The target is the IrrE N-terminal-like domain-containing protein from Orenia metallireducens.

Target sequence: MRRIKHAEIEARRFLAEHRLSLPLNLEEVAKLLDTKITYASFQGDGAILYKGNKYNLIIANKNQELGQLRFNIAHEISHCLLKHEGTFFHTHPGNDKPIYEKCADTCASELLIPRLELKRKYPLFNGDVKKLKKHFMVSEKAMVTKLQILNLSYTNTFYR

Starting minibinder sequence: MTEKEIKEFSESFLFLLIFVKSGKYSDSEKAEKYKKPYEDFKKKYSKKELEEAVDKYIEILIS

Modelled complex:
């Protein structure tokens, strides 16, 4: 609980410190964290994070829809931002540390959908999820999740 | 390690990470292509040297 709130605060601090604009440029963020993003096609969910001694590498899965792809990259970026330990010899580092995965999700959500910008845009778009998700370049699922966490009502058009 | 060796090891290692993630590490003929050079380098160099090689490879990609 305190770690999850801390992850949100750290994401917000990082955005402000580096004066990062929206929609978030994930390559720019990765560069600030000594991290390279590369792309490959593979089966499985999510991206791959390799944490080196000095530099990190993210291998993003091109088989994902753009909003999901961006979230997967932001999730791995968040492990770097929060200074979570790497995954050498393991396929998924978060299996042993589910709290770290929750923190990475929270950090990623705040990086992509900052609370203050969402509150500013929400009345302008009249709570329309389709317009909001386009603005942040995120999936409908990520957008709805963030709105629910903030107790903001929304209109959902039928959308497959 | 030479620059050629750094590149060859790092690419082999990173492709193997992809195969592990996809669940194909033990069953894929493509994984075997990268497994041999990966294992050969592990016999020739220490873990620290190999980690430094991957760091240098990534540094080049960033720059």
């Amino acid at each position: 609980m305190r770690r999850i709130k801390h992850a949100e605060i750290e994401a917000r601090r990082f955005l402000a410190e580096h004066r990062l604009s929206l929609p978030l440029n994930l390559e720019e963020v990765a560069k600030l964290l000594d991290t390279k993003i590369t792309y490959a096609s593979f089966q499985g969910d999510g991206a791959i994070l390799y944490k080196g001694n000095k530099y990190n590498l993210i291998i993003a899965n091109k088989n994902q829809e753009l909003g999901q792809l961006r979230f997967n990259i932001a999730h791995e970026i968040s492990h770097c931002l929060l200074k979570h330990e790497g995954t050498f010899f393991h396929t998924h580092p978060g299996n042993d540390k589910p709290i770290y995965e929750k923190c990475a999700d929270t950090c990623a959500s705040e990086l992509l959908i900052p609370r203050l910008e969402l509150k500013r845009k929400y009345p302008l778009f009249n709570g329309d999820v389709k317009k909001l998700k386009k603005h942040f370049m995120v999936s409908e699922k990520a957008m709805v999740t963030k709105l629910q966490i903030l107790n903001l009502s929304y209109t959902n058009t039928f959308y497959r | 390690m030479t620059e050629k060796e750094i590149k060859e090891f790092s690419e082999s290692f990173l492709f193997l990470l992809i195969f592990v993630k996809s669940g194909k590490y033990s069953d894929s003929e493509k994984a075997e292509k990268y497994k041999k050079p990966y294992e050969d380098f592990k016999k020739k160099y220490s873990k620290k040297e190999l980690e430094e090689a991957v760091d240098k490879y990534i540094e080049i990609l960033i720059s």

Every structure and outcome here is a computed prediction, not a laboratory measurement.

How would Phe13Trp and Leu14Phe, in the binder's first helix, change the interaction with the target? They are predicted to weaken it. Binder Phe13 rests against target Tyr50 and Phe88, and binder Leu14 against target Leu57. In the mutant, the tryptophan meets target Ile48, Tyr50 and Phe89, and the new phenylalanine meets target Phe42 and Ile48. The pose shifts, perhaps to accommodate the larger side chains, and binder Asp55 loses its hydrogen bonds to the backbone of target Lys54 and Tyr55. The starting design remains the parent sequence, the best so far, from which the next mutant is made.

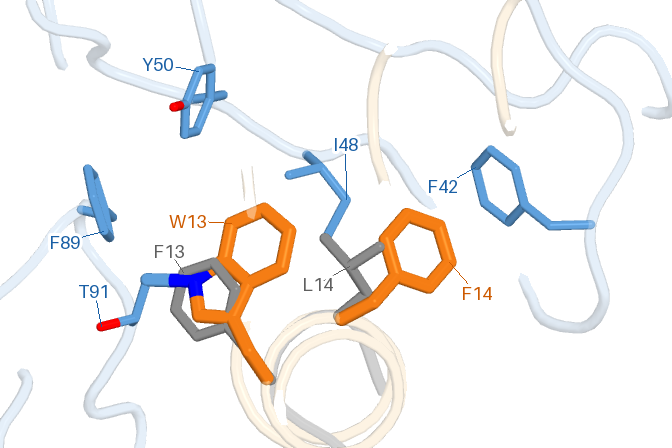
Phe13Trp and Leu14Phe near target Phe42, Ile48 and Tyr50, with the old binder laid onto the new pose, old side chains gray, new ones orange and target residues blue. In every panel, a dashed line is a polar contact in that particular model; the text goes by what most predictions agree on, which may be fewer bonds.

Say we put Leu17Lys, Val20Thr, Ser22Pro and Lys47Ala into the binder. Gain, loss, or no real change? A predicted loss. In the parent sequence, Leu17 lies against target Tyr50 and Lys47 against target Phe89. The mutant cannot be placed reliably, so its contacts are unknown. A charge at a nonpolar contact and a helix-disrupting proline are both plausible causes.

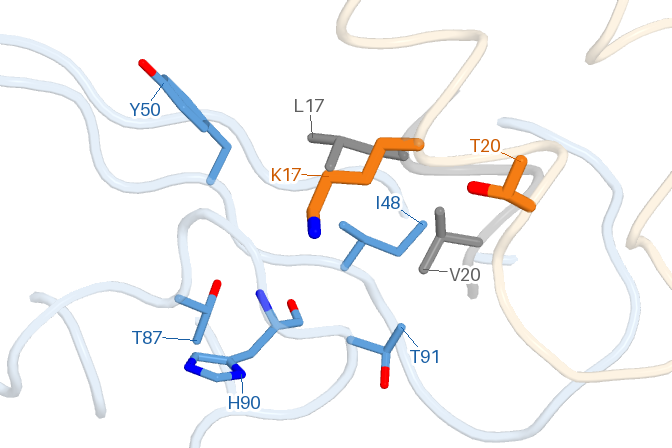
Leu17Lys and Val20Thr, laid onto the parent's pose, near target Ile48, Tyr50 and His90.

Does a mutant with Lys21Ser, Ile58Val and Glu59Arg bind less or more avidly than the parent sequence? Far less avidly, by prediction, and its pose is uncertain. Binder Ile58, in the third helix, nestles among target Tyr50, Tyr55, Asn56 and Leu57, and valine may underfill that space. However, binder Lys21 touches target Ile48 and binder Glu59 touches target Tyr55, so any of the mutations could contribute.

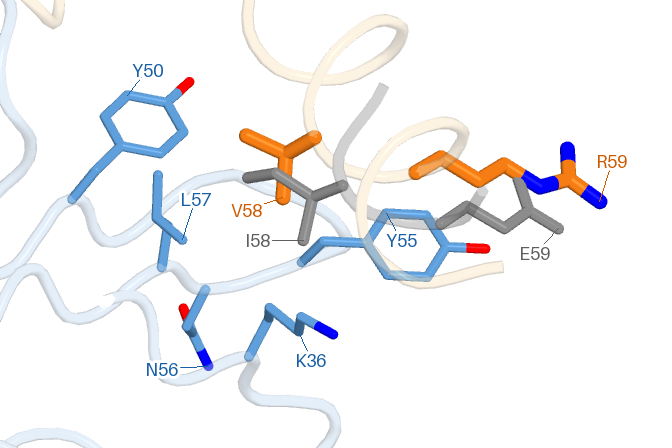
Ile58Val and Glu59Arg beside target Tyr50, Tyr55, Asn56 and Leu57.

What is the binding outcome of Asp55Thr with Glu59Arg? A large predicted reduction, with no dependable pose. Binder Asp55 hydrogen-bonds to the backbone of the target loop formed by Asn53, Lys54 and Tyr55. A carboxylate is well suited to accepting bonds from backbone amides, and threonine probably cannot substitute. The arginine, whose position faces target Tyr55, also appears in the previous mutant and may share the blame.

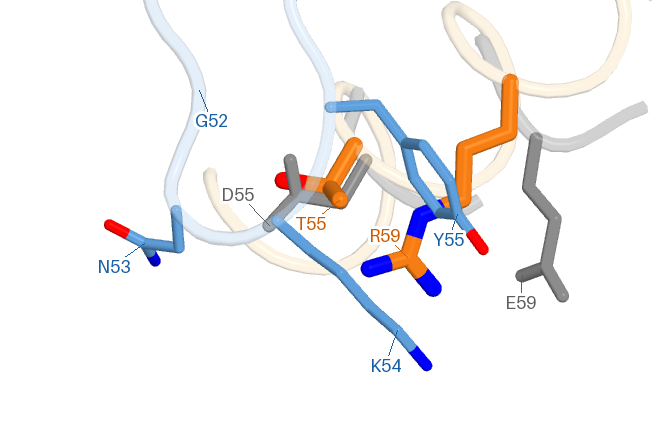
Asp55Thr and Glu59Arg, laid onto the parent's pose, beside target Asn53, Lys54 and Tyr55.

How does a mutant with Leu17Gln, Lys21Asn, Asp55Glu and Glu59Ala stack up against the parent sequence? Behind it in predicted binding. The pose moves, and binder Glu55 hydrogen-bonds to target Tyr50 instead of the loop backbone, suggesting that length matters here as well as charge. Binder Gln17 and Asn21 only graze the target, and Ala59 loses the contact with target Tyr55. A new salt bridge from binder Lys24 to target Asp45 apparently does not compensate.

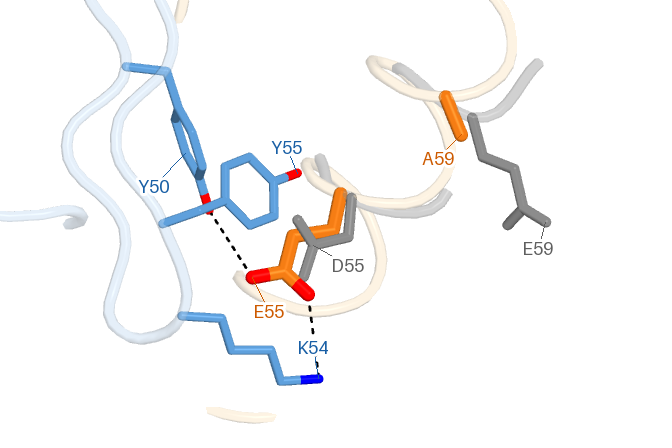
Asp55Glu and Glu59Ala near target Tyr50, Lys54 and Tyr55, with the old binder laid onto the new pose.

Suppose someone claims that Leu17Gln, Ile18Ala and Asp55Leu make a better binder. Should we agree? No, it is predicted to bind worse, and no trustworthy pose emerges. Binder Ile18 covers a hydrophobic patch of target Phe42, Ile48 and Ile59, which alanine would struggle to fill. Glutamine makes the contact with target Tyr50 more polar, and a leucine side chain cannot hydrogen-bond to the target loop. Each is a plausible cost.

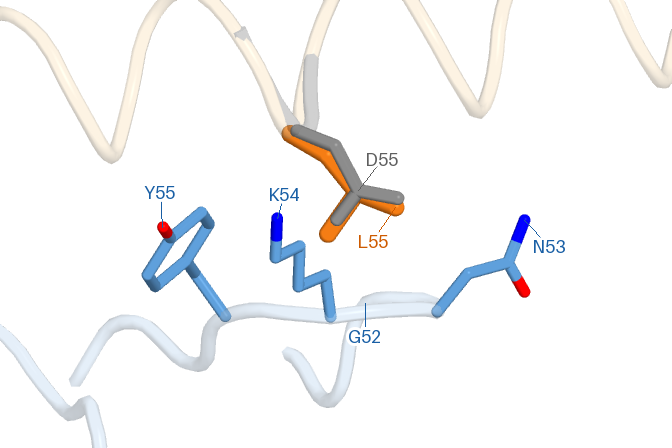
Asp55Leu, laid onto the parent's pose, beside target Gly52, Asn53, Lys54 and Tyr55.

What would Lys21Ala and Lys24Gln do to the interaction? They are predicted to strengthen it, and this mutant becomes the parent sequence. Binder Ala21 keeps the contact with target Ile48, while Gln24, in the loop after the first helix, brushes target Gln43 as lysine does. Binder Ser22 settles against target Phe42, though binder Phe13 leaves target Phe88. A small, helix-friendly residue may suit target Ile48 better than a long charged one, but neither mutation is tested alone.

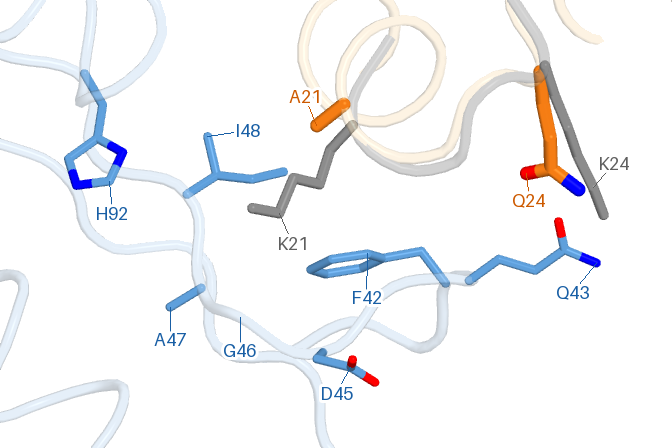
Lys21Ala and Lys24Gln near target Phe42, Gln43, Asp45 and Ile48.

Say we introduce Leu17Ile, Gln24Ile and Asp55Tyr. Does binding gain, lose, or hold steady? The prediction is a large loss, with no reliable placement on the target. Tyrosine puts a bulky ring where the binder's compact Asp55 bonds to the target loop. Isoleucine, branched close to the backbone, may also fit target Tyr50 less well than binder Leu17 does.

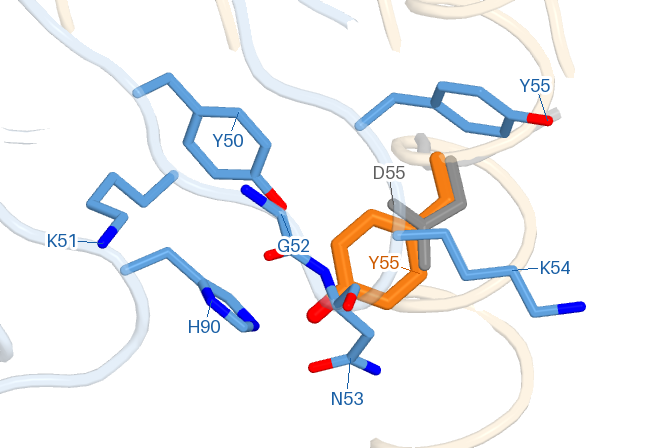
Asp55Tyr, laid onto the parent's pose, near target Tyr50, Asn53, Lys54 and Tyr55.

Would Ala21Gly with Val54Leu bind less or more avidly than the parent sequence? About equally, by prediction, so neither is kept. Binder Gly21 only skims target Ile48, while Leu54 preserves valine's contact with target Tyr50. Other contacts slip, including that of binder Leu17 with the same tyrosine, so the contacts alone do not explain the even result.

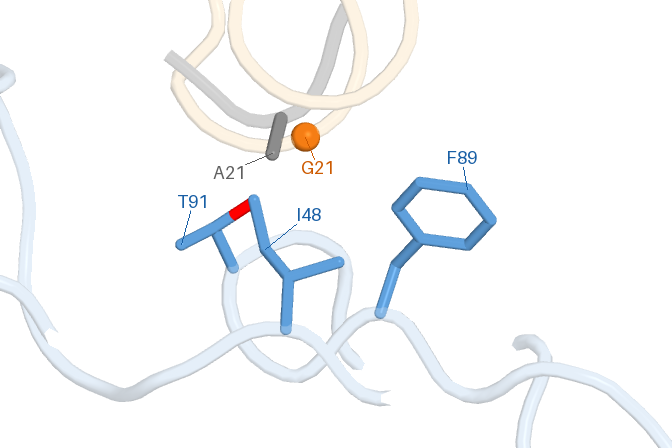
Ala21Gly near target Ile48, Phe89 and Thr91.

What comes of Ile18Met with Glu51His? A reduction in predicted binding. Binder Met18 retains target Phe42, Ile48 and Ile59 and also reaches Ala40, while position 51 trades a glancing contact with target Asn53 for one with Tyr50. Binder Asp55 gains a hydrogen bond to target Asn53 but loses its hold on Lys54, and binder Ser22 leaves target Phe42. The extra reach may come at the expense of the surrounding fit.

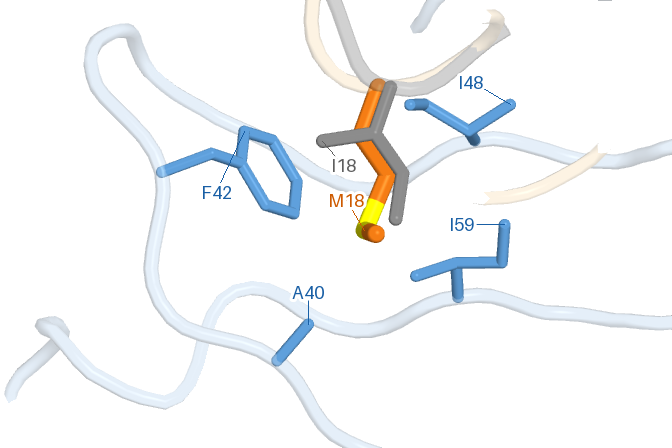
Ile18Met among target Ala40, Phe42, Ile48 and Ile59.

Where does a mutant with Ser22Asn and Ile62Arg stand against the parent sequence? Behind it in modelled binding. Binder Asn22 stays on target Phe42 and hydrogen-bonds to the backbone of target Gln43. Binder Arg62 keeps target Lys36 and Tyr55 but gives up Asp34 and Thr35, and binder Glu59 loses a hydrogen bond to target Tyr55. A positive charge beside target Lys36 may be unwelcome.

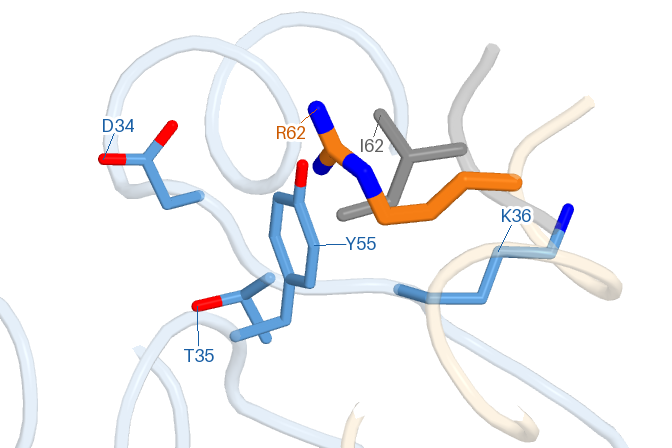
Ile62Arg beside target Asp34, Thr35, Lys36 and Tyr55.

Suppose the claim is that Leu17Phe with Val20Ser makes a better binder. Should we agree? Yes, it is predicted to bind better, and both mutations join the parent sequence. Where binder Leu17 rests only on target Tyr50, Phe17 spreads across target Ile48, Leu49, Tyr50 and Thr87. Binder position 20 makes no lasting contact either way. The broad ring against this largely nonpolar strand is the likelier cause, although its effect is not isolated.

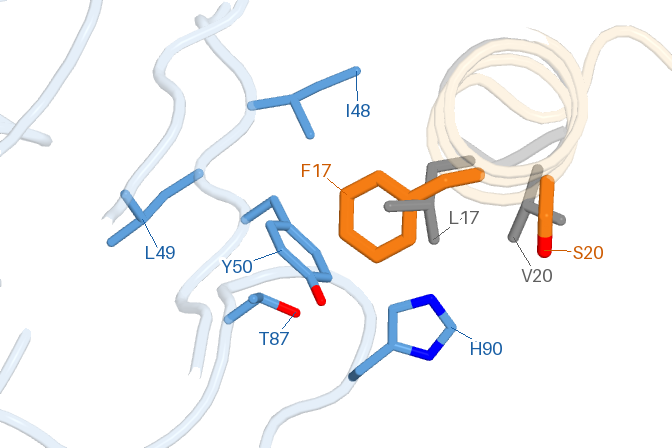
Leu17Phe and Val20Ser near target Ile48, Leu49, Tyr50 and Thr87.

How would Ile18Val, Ser22Thr and Glu59Lys alter the interaction? They are expected to strengthen it, and all are carried forward. Binder Val18 keeps target Ile48 and Ile59 but releases Phe42, which binder residue 22 continues to cover. Binder Lys59 leans on target Tyr55 without glutamate's hydrogen bond, and binder Asp55 now presses against that tyrosine too. The packing may be more comfortable overall, but the contacts offer no clear explanation.

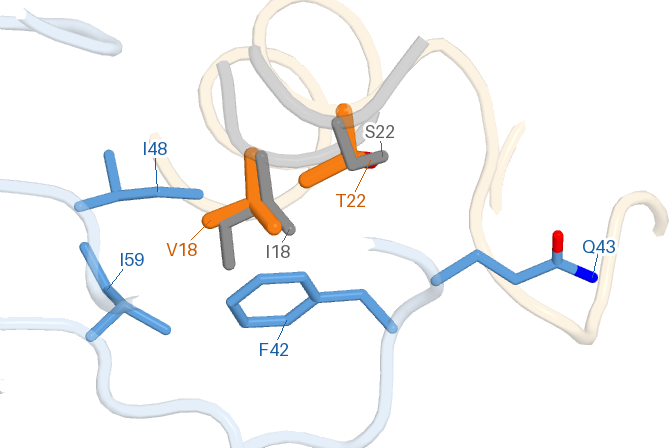
Ile18Val and Ser22Thr beside target Phe42, Gln43, Ile48 and Ile59.

Say we build in Ser10Ala, Val54Met, Ile62Leu and Ser63Gln. Gain, loss, or no real change? A predicted gain, making this the parent sequence. Binder Met54 stays on target Tyr50, and Leu62 keeps target Asp34, Lys36 and Tyr55 while shedding Lys31 and Thr35. Binder positions 10 and 63 have no persistent contact. Elsewhere, binder Val18 reaches target Phe42 and binder Leu14 leaves target Tyr50. Each new residue favors a helix more than the one it replaces, so a steadier fold is one possible reason.

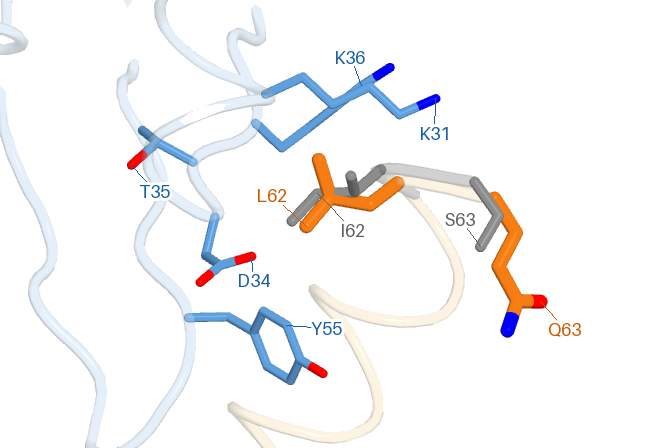
Ile62Leu and Ser63Gln near target Lys31, Asp34, Lys36 and Tyr55.

Does Gln24Met with Leu50Ile bind less or more avidly than the parent sequence? Far less avidly, according to the prediction. Binder Met24 keeps glutamine's contact with target Gln43 and adds Phe42, while binder Leu14 gains target Ile59. These contacts do not account for the drop. Binder position 50 has no regular target partner, so isoleucine there might act by disturbing the third helix.

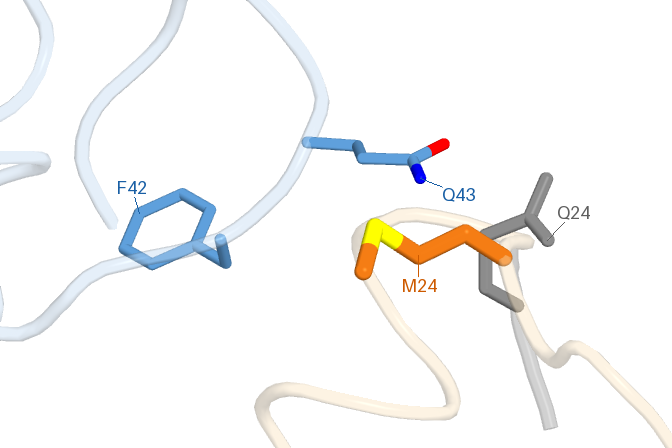
Gln24Met beside target Phe42 and Gln43.

What is the binding outcome of Lys35Arg, Glu51Asp and Leu62Met? No meaningful predicted shift, so the parent sequence stays. Binder position 35, in the second helix, is outside the interface. The shorter Asp51 loses its predecessor's hydrogen bond to target Asn53, while Met62 matches leucine's contacts with target Asp34, Lys36 and Tyr55. The backbone hydrogen bond from binder Leu61 to target Lys36 also goes, apparently at little cost.

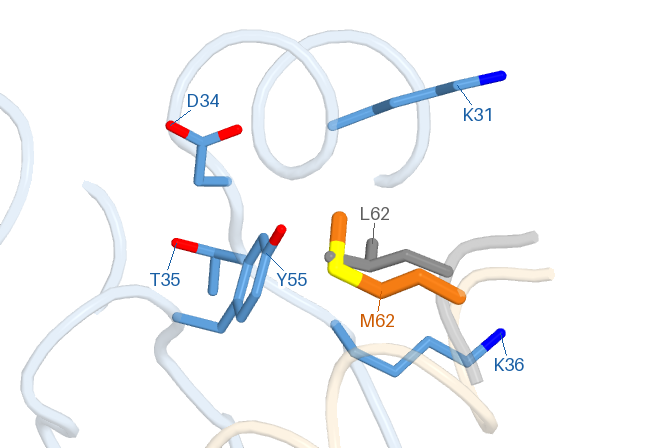
Leu62Met near target Asp34, Lys36 and Tyr55.

How do Lys35Arg and Glu51Asp alone compare with the parent sequence? Roughly level in predicted binding, and they are not kept. Binder Asp51 again only grazes target Asn53, suggesting that glutamate's hydrogen bond is dispensable. Comparison with the previous mutant also implies that methionine and leucine serve about equally at binder position 62.

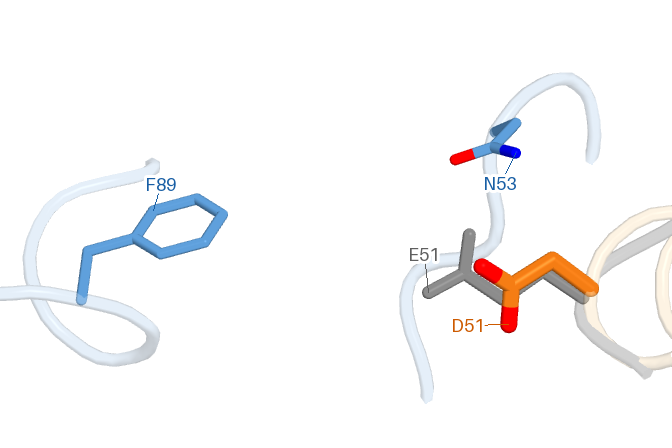
Glu51Asp near target Asn53 and Phe89.

Suppose someone claims that Lys30Glu with Lys56Glu makes a better binder. Should we agree? No, predicted binding is about equal, and the parent sequence stands. Neither position, in the binder's second and third helices respectively, engages the target steadily before or after, which probably explains why reversing their charges is tolerated. Binder Leu61 again loses its backbone hydrogen bond to target Lys36 without an evident penalty.

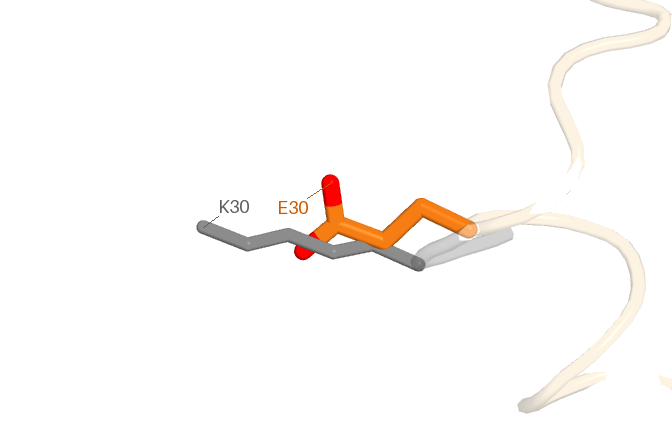
Lys30Glu, with no target residue close enough to be drawn.

The best design overall carries Ser10Ala, Leu17Phe, Ile18Val, Val20Ser, Lys21Ala, Ser22Thr, Lys24Gln, Val54Met, Glu59Lys, Ile62Leu and Ser63Gln. It is predicted to bind far better than the starting design, with a confidently modelled interface.

Final sequence: MTEKEIKEFAESFLFLFVFSATGQYSDSEKAEKYKKPYEDFKKKYSKKELEEAMDKYIKILLQ

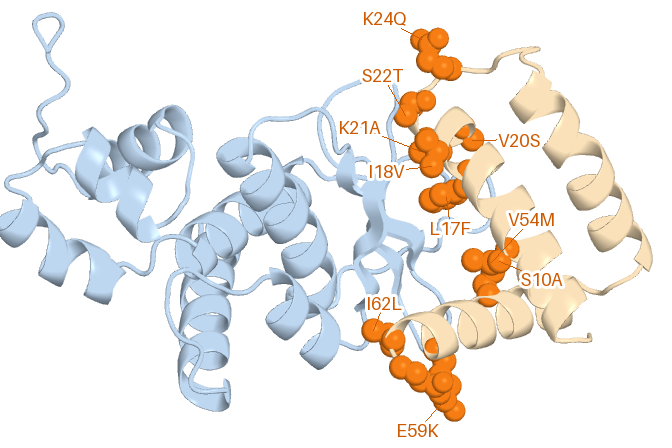
The final complex, with the target pale blue, the binder pale orange and side chains that differ from the start as orange spheres.

The predictions favor a binder whose first helix lays a nonpolar face over the target's strands. Binder Phe13 and Phe17 meet target Tyr50, Leu14 meets target Leu57, and the compact Val18, Ala21 and Thr22 cover target Phe42 and Ile48. An aromatic ring at 17 and modest side chains at 18, 21 and 22 appear to suit this surface, with polar Gln24 alongside target Gln43.

On the binder's third helix, they favor aspartate at 55, hydrogen-bonded to the backbone of target Asn53, Lys54 and Tyr55. Every mutant replacing it fares worse, even with glutamate. Around it, binder Met54 and Ile58 supply nonpolar contact with target Tyr50, Ile58 and Lys59 lie against target Tyr55, and Leu61 and a hydrophobic residue at 62 cover target Lys36.

The predictions argue against larger side chains at binder positions 13 and 14, polar or charged residues at 17, alanine or methionine at 18, proline at 22, hydrophobic residues at 24, isoleucine at 50, valine at 58, and arginine at 59 or 62. Because these mutations come in combinations, each warning is an inference, and the most consistently supported advice is to keep Asp55.